# Mutating an antibody Fv against Tenascin-N

The target was a fibronectin type-III domain of human Tenascin-N: QNLVTDWVTENTATVSWDPVQATIDRYVVHYTSANGETREVPVGKEQSSTVLTGLRPGMEYTVHVWAQKGNQESKKADTKAQTEID

The starting Fv, with heavy (HC) and light (LC) chains each numbered sequentially, was: VH: QVQLQQSGPRLVRPSQTLSLTCAISGDSVSNSDYRWSWIRQSPSRGLEWLGRTGSRSGRYNDYAVSVKSRITVNPDTSRNQFTLQLNSVTPEDTALYYCARMTQGPTGSGYYLDYWGQGTLVTVSS VL: QSALTQPASVSGSPGQSITISCTGTSSDIGRYNGVSWYQQHPDKAPKVLLYETSKRLSGVSSRFSGSKSGNTASLTISGLQAEDQADYHCSSKAVGSPLVFGGGTKLTVL

In silico complex, binder last:
Amino acid sequence: QNLVTDWVTENTATVSWDPVQATIDRYVVHYTSANGETREVPVGKEQSSTVLTGLRPGMEYTVHVWAQKGNQESKKADTKAQTEID
Amino acid sequence: QVQLQQSGPRLVRPSQTLSLTCAISGDSVSNSDYRWSWIRQSPSRGLEWLGRTGSRSGRYNDYAVSVKSRITVNPDTSRNQFTLQLNSVTPEDTALYYCARMTQGPTGSGYYLDYWGQGTLVTVSS
Amino acid sequence: QSALTQPASVSGSPGQSITISCTGTSSDIGRYNGVSWYQQHPDKAPKVLLYETSKRLSGVSSRFSGSKSGNTASLTISGLQAEDQADYHCSSKAVGSPLVFGGGTKLTVL
């Protein structure tokens, strides 16, 4: 799915991925800070990017994305995002 | 009011380096909400995005594949400006060069250029 | 060659609506909802009108609207006025590039 991080500030990061070719209900973006804080956000099936907000400055995040259809989930793609220092 | 003011030579000989400067007023080149881009325009190729500054830590720089081996875009915080250096120019690099501020839409689906410099016509010729 | 295809010219009369197309591929317009449109008058820098396909910048007339279907984005200008005579450029995020442009369309108001 080629998940990449392509724009960061001190408290946001933009990630984008290759859309799946199958019919899906949504994407899920899961991100975890180096301190272990974890968030999940759903993203609409028509989108292939999102802006992660509320991030801590100077922190590395591990980001995963996958598609959902009912109870089925696709394989996960992953990347790292490093926010800027304040 | 954000304003971008360009400067630099208008005539460059083949094989030399094209260098342009874009001075910023009303914003900071280090403002993490924006990236600072160079674009050129010619009759044969239209508008062509060339490259942009990265984050303050030097990550996420980006350059067009067509010029990637020859281009550098650098911020200068002390003078609140950014520069274009395009090495080893040929007559095909003759174009009207613009600097511009780049921002992203709220969904991260795309980028756009909301403030532009006045343009500098650069001719590459013997 | 531009990455996105626009008609070279379009014309219309005052008061009419016109549409300018911008066609890409599944690697740009078909993938991202990130089309932007720029207006460029002679000897001036481009000015962004729309971003994210259909969103207008502050101060841009509601006569300008945007949409896309599949790999083709459209700019529609309603209530055409003489000052709308200009070049119009589309752009999109693409795989491998944050920004690719169309070849531009010259709009003539007759």

All structures and outcomes below were predicted by a structural model, and none was verified by experiment.

Variant 1. With HC D to N at position 33, R to N at position 35 and S to T at position 57, predicted affinity was compromised relative to the starting baseline. HC R35 had rested against target W7 and hydrogen-bonded to the target V8 backbone, HC S57 had bonded to target E84, and HC D33 had only grazed the surface. The variant could not be placed reliably, and no single mutation could be blamed.

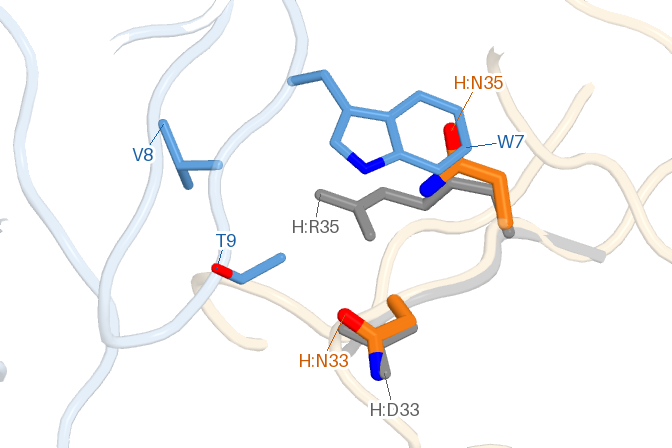
HC R35N and D33N are overlaid on the earlier pose, with old side chains gray, new ones orange, and target W7, V8 and T9 blue. Here and below, any dashes link polar atoms that lie close in one sampled model; the text follows the consensus of the predictions, so the two can differ.

Variant 2. For HC T to S at position 107, computed affinity held steady, and the baseline was kept. Both residues hydrogen-bonded to target S49 through their backbone, which probably made the threonine methyl group dispensable here.

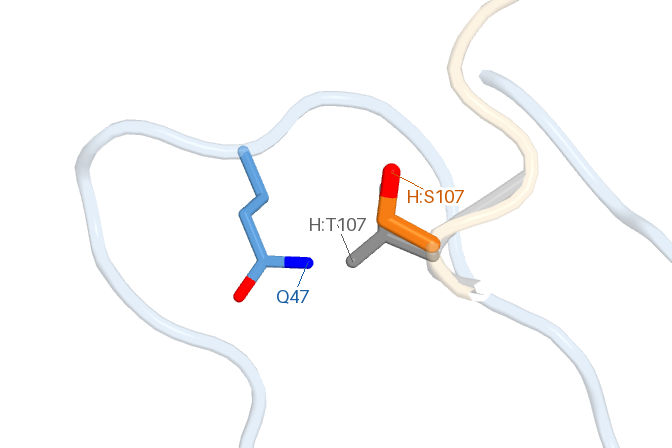
HC T107S is shown with target Q47.

Variant 3. With HC Q to K at position 104, the binder was predicted to grip the target about as well as the baseline, which stood. Lysine still lay against target W7 but lost glutamine's hydrogen bond to target T14, suggesting that this bond was not essential.

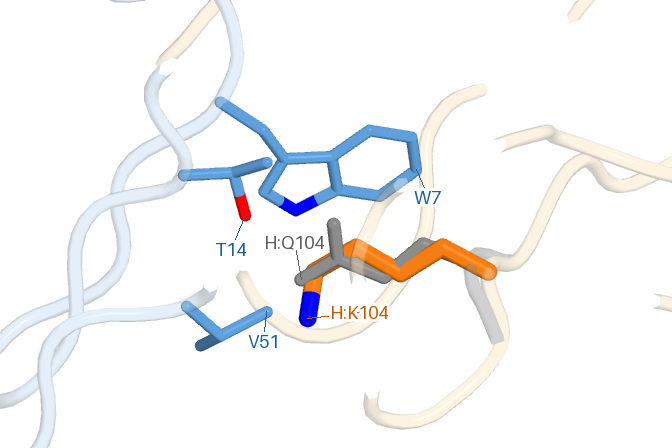
HC Q104K is shown with target W7, T14 and V51.

Variant 4. Following HC T to S at position 107 and LC K to R at position 93, the binder was expected to bind about as tightly as the baseline. LC R93 kept the salt bridge to target D6 and added a hydrogen bond to target S16, while HC S107 lost the backbone bond to target S49. Gain and loss may have cancelled, and the pair was not adopted.

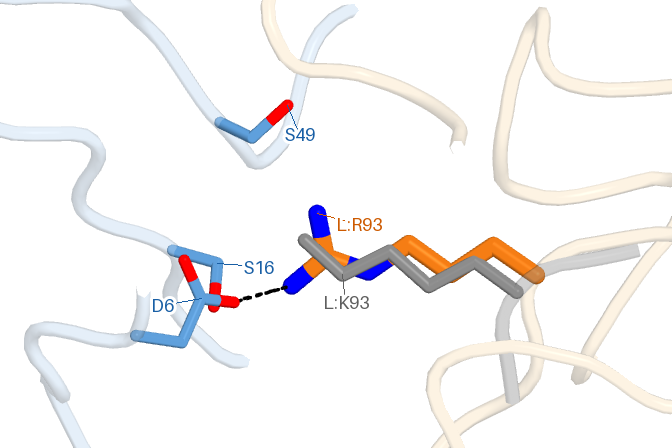
LC K93R is shown with target D6, S16 and S49.

Variant 5. With HC G to L at position 105 and Y to E at position 111, modelled recognition of the target was poorer than in the baseline. HC G105 had made no lasting contact, whereas HC Y111 had leaned on target W7. No reliable pose emerged, but replacing an aromatic ring with a charge, or restricting the CDR-H3 backbone, could have been responsible.

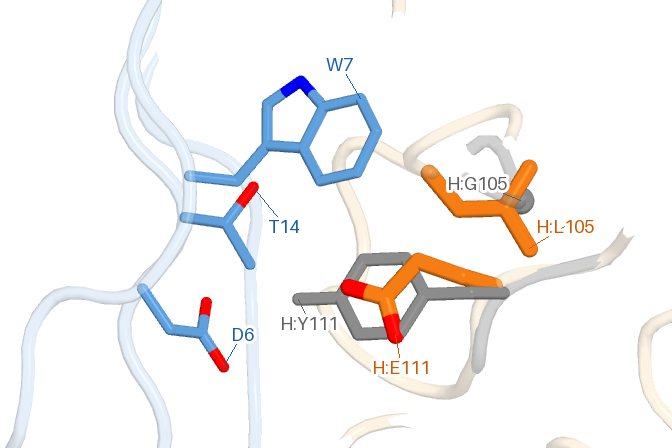
HC Y111E and G105L are overlaid on the earlier pose beside target D6, W7 and T14.

Variant 6. After LC K to R at position 93 alone, the modelled interface was plausibly more stable, and this variant became the baseline. Arginine in CDR-L3 retained the salt bridge to target D6 and also hydrogen-bonded to target S16. Its broad guanidinium group probably reached neighbouring partners more easily than lysine's amine. The HC mutation in variant 4 had apparently masked this benefit.

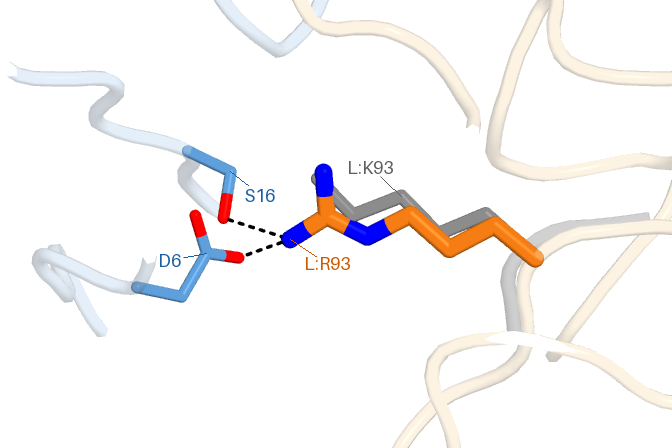
LC K93R is shown with target D6 and S16.

Variant 7. For HC Q to K at position 104, with LC S to D at position 26 and V to N at position 95, predicted affinity was essentially unaltered, so the baseline stayed. HC K104 maintained contact with target W7 and T14, and the mutated LC residues made little or no contact. Elsewhere, new bonds from HC R52 and Y60 to the target backbone may have offset salt bridges lost by LC R31 and R93.

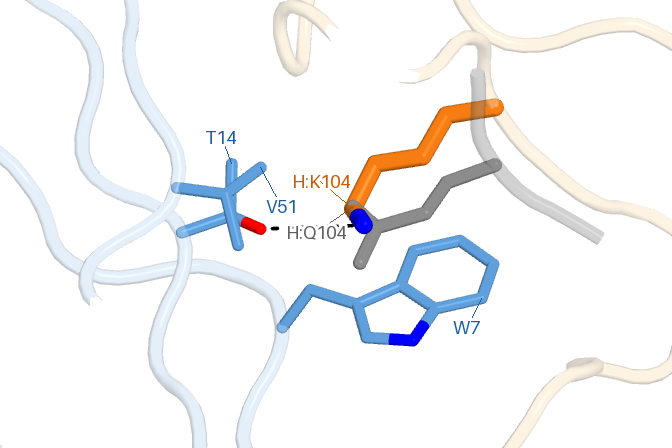
HC Q104K is shown with target W7, T14 and V51.

Variant 8. For HC R to L at position 35 and G to K at position 108, with LC R to Q at position 31, computed affinity declined sharply. HC R35 had engaged target W7 and V8, HC G108 had bonded to target S49, and LC R31 had formed a salt bridge with target D18. Without a dependable pose, the loss could not be apportioned among these sites.

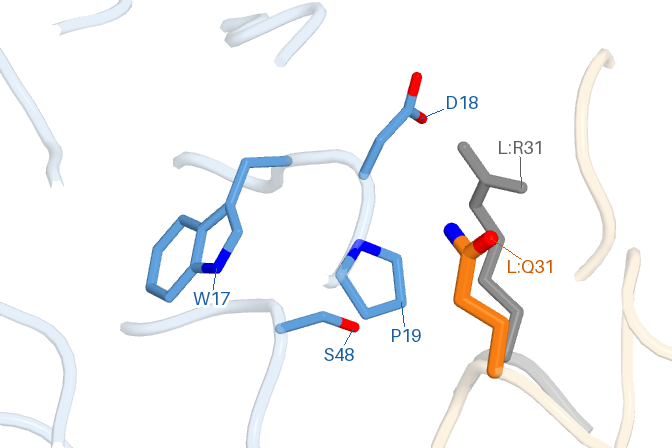
LC R31Q is overlaid on the earlier pose beside target W17, D18, P19 and S48.

Variant 9. With HC S to Q at position 32 and S to G at position 109, plus LC S to D at position 26, the binder was predicted to grip the target better. All three entered the baseline. The longer HC Q32 exchanged a hydrogen bond to target E10 for wider packing across target T9, E10 and E84. HC G109 kept the backbone bond to target S49 without serine's side-chain bond, and LC D26 made no lasting contact. The wider packing may have helped, but no mutation was isolated.

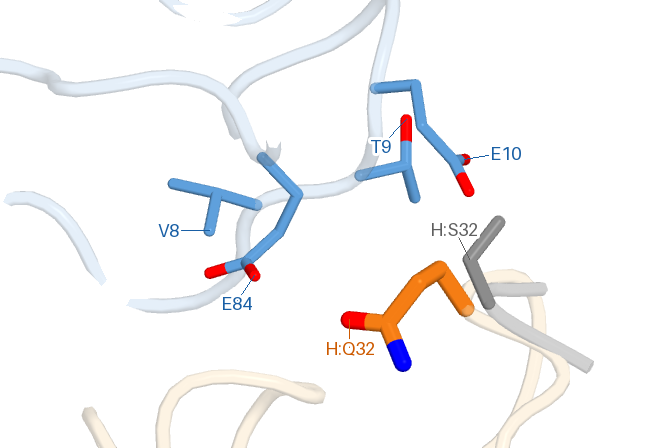
HC S32Q is shown with target V8, T9, E10 and E84.

Variant 10. Following HC R to S at position 59, the binder was expected to bind far less tightly. This CDR-H2 arginine had lain against target Q82, bonded to its backbone and formed a salt bridge with target E84. Serine kept none of these contacts, presumably lacking both reach and charge. Nearby, HC R56 traded its salt bridge with target E10 for one with target E84.

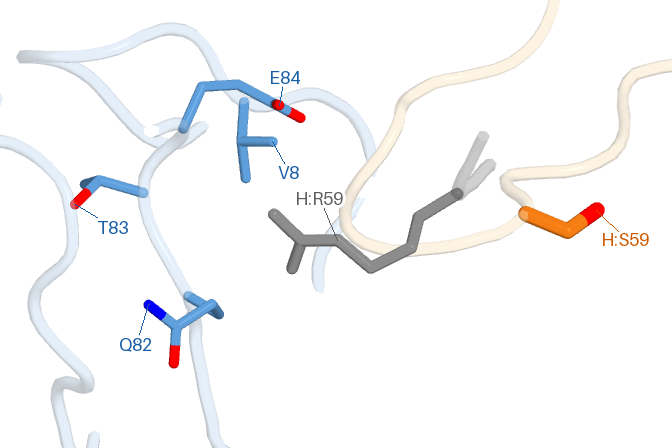
HC R59S is shown with target V8, Q82, T83 and E84.

Variant 11. With HC Y to I at position 34 and Y to N at position 111, modelled recognition was poorer than in the baseline. HC position 34 only brushed target W7 with either residue. The small, polar HC N111, however, lost tyrosine's packing against that tryptophan, and HC R52 lost its packing there too. As in variant 5, a less enclosed target W7 was a plausible cause.

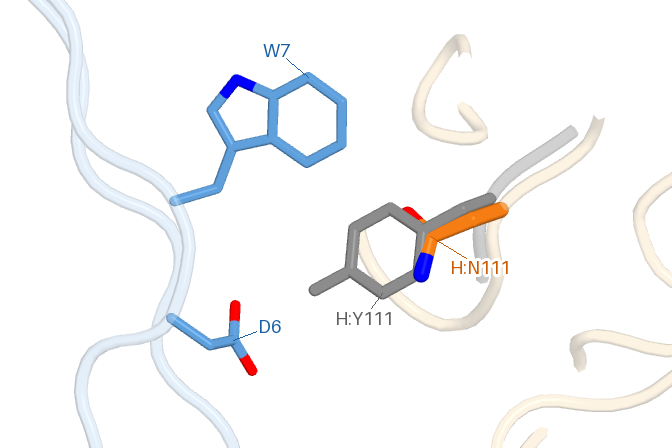
HC Y111N is shown with target D6 and W7.

Variant 12. After HC Q to S at position 32, Q to E at position 104 and G to S at position 109, the modelled interface was plausibly much less stable. HC E104 still contacted target W7 and T14. HC S32 regained its bond to target E10 but packed less widely, and HC S109 lost the bond to target S49. HC S57 and R59 also gave up polar contacts with target E84, suggesting that the disturbance had spread to CDR-H2.

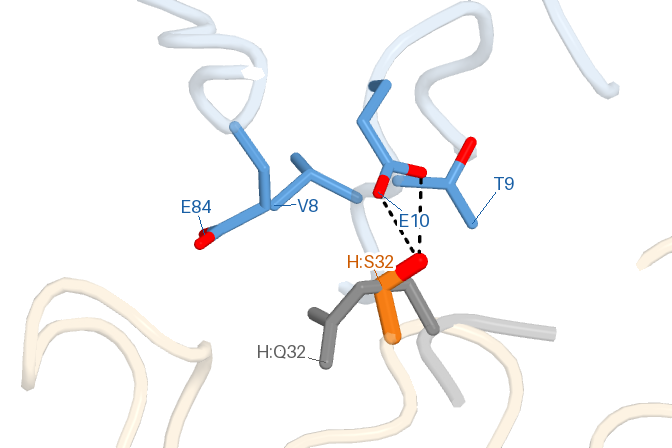
HC Q32S is shown with target V8, T9, E10 and E84.

Variant 13. With HC Q to S at position 32 and Q to P at position 104, plus LC R to W at position 93, predicted affinity was severely compromised. No trustworthy pose was available to explain why. Proline may have distorted CDR-H3 beside target W7, and uncharged tryptophan could not have replaced the salt bridge from LC R93 to target D6.

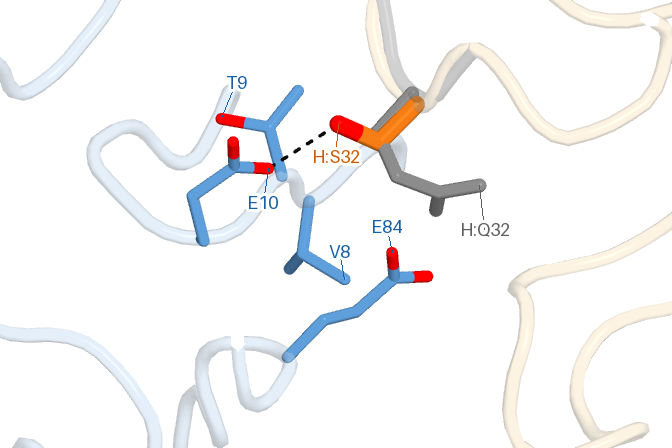
HC Q32S is shown with target V8, T9, E10 and E84.

Variant 14. For LC R to S at position 31 and V to N at position 95, computed affinity improved, and both joined the baseline. LC S31 gave up the salt bridge to target D18 but stayed against target P19 and added a backbone-to-backbone hydrogen bond with target S48. LC S27 also reached target P19, and HC R52 and Y60 gained bonds to the target backbone, although some other HC contacts lapsed. The smaller residue may have let CDR-L1 settle closer. LC N95 made no lasting contact, but an indirect contribution remained possible.

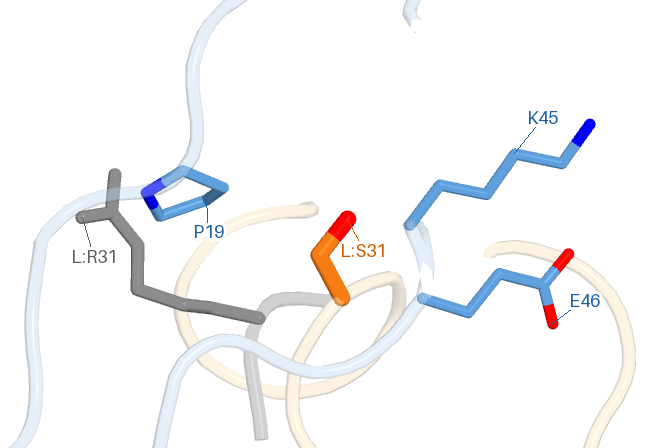
LC R31S is shown with target P19, K45 and E46, with the old binder overlaid on the new pose.

Variant 15. With HC R to T at position 59 and Q to M at position 104, the binder was predicted to grip the target far worse. HC T59 no longer lay against target Q82, echoing variant 10. HC M104 left target W7 and rested on target T14 and V51 without a hydrogen bond. Either mutation could have contributed.

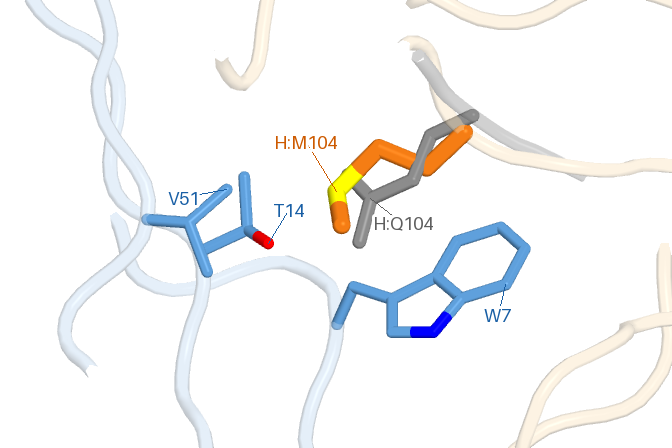
HC Q104M is shown with target W7, T14 and V51.

Variant 16. Following HC Q to S at position 32 and LC R to K at position 93, the binder was expected to bind less tightly. In the baseline, LC R93 now hydrogen-bonded to target S48 and the target W17 backbone, and lysine kept only the former bond. HC S32 stayed against target T9 and regained its bond to target E10. The result agreed with the earlier preference for arginine, although both reversions came together.

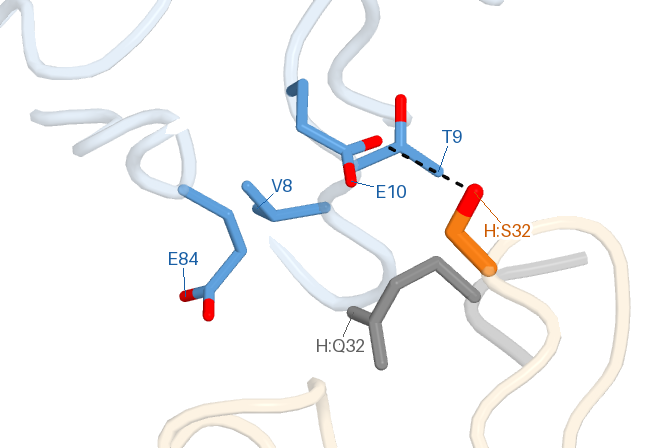
HC Q32S is shown with target V8, T9, E10 and E84.

Variant 14 was the best overall, with far better predicted binding than the start and an interface modelled with moderate confidence. It carried HC Q32 and G109, and LC D26, S31, R93 and N95.

Its sequence was: VH: QVQLQQSGPRLVRPSQTLSLTCAISGDSVSNQDYRWSWIRQSPSRGLEWLGRTGSRSGRYNDYAVSVKSRITVNPDTSRNQFTLQLNSVTPEDTALYYCARMTQGPTGGGYYLDYWGQGTLVTVSS VL: QSALTQPASVSGSPGQSITISCTGTDSDIGSYNGVSWYQQHPDKAPKVLLYETSKRLSGVSSRFSGSKSGNTASLTISGLQAEDQADYHCSSRANGSPLVFGGGTKLTVL

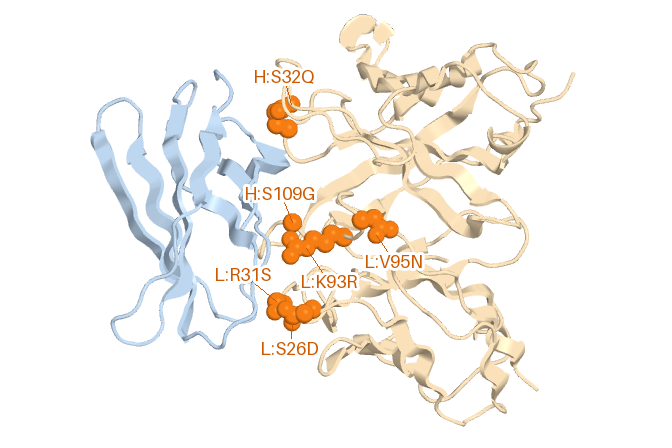
The final complex is shown with the target pale blue, the binder pale orange and side chains that differ from the start as orange spheres.

Against this target, the predictions favored enclosing target W7 with long or aromatic side chains, here HC R35, R52, M102, Q104 and Y111, with lysine tolerated at HC position 104. They favored arginine at HC position 59 beside target Q82, with HC S55, R56 and S57 offering hydroxyl groups and positive charge to acidic target E10 and E84. Arginine also outperformed lysine at LC position 93, probably through its wider hydrogen-bonding reach.

Less directly, they supported glutamine at HC position 32 against target T9, and a small residue at LC position 31 near target P19 and S48. The clearest change to avoid was shortening HC R59 to a neutral residue. Replacing HC R35 or Y111, or putting glutamate, proline or methionine at HC position 104, was also disfavored, though each was tested only alongside other mutations.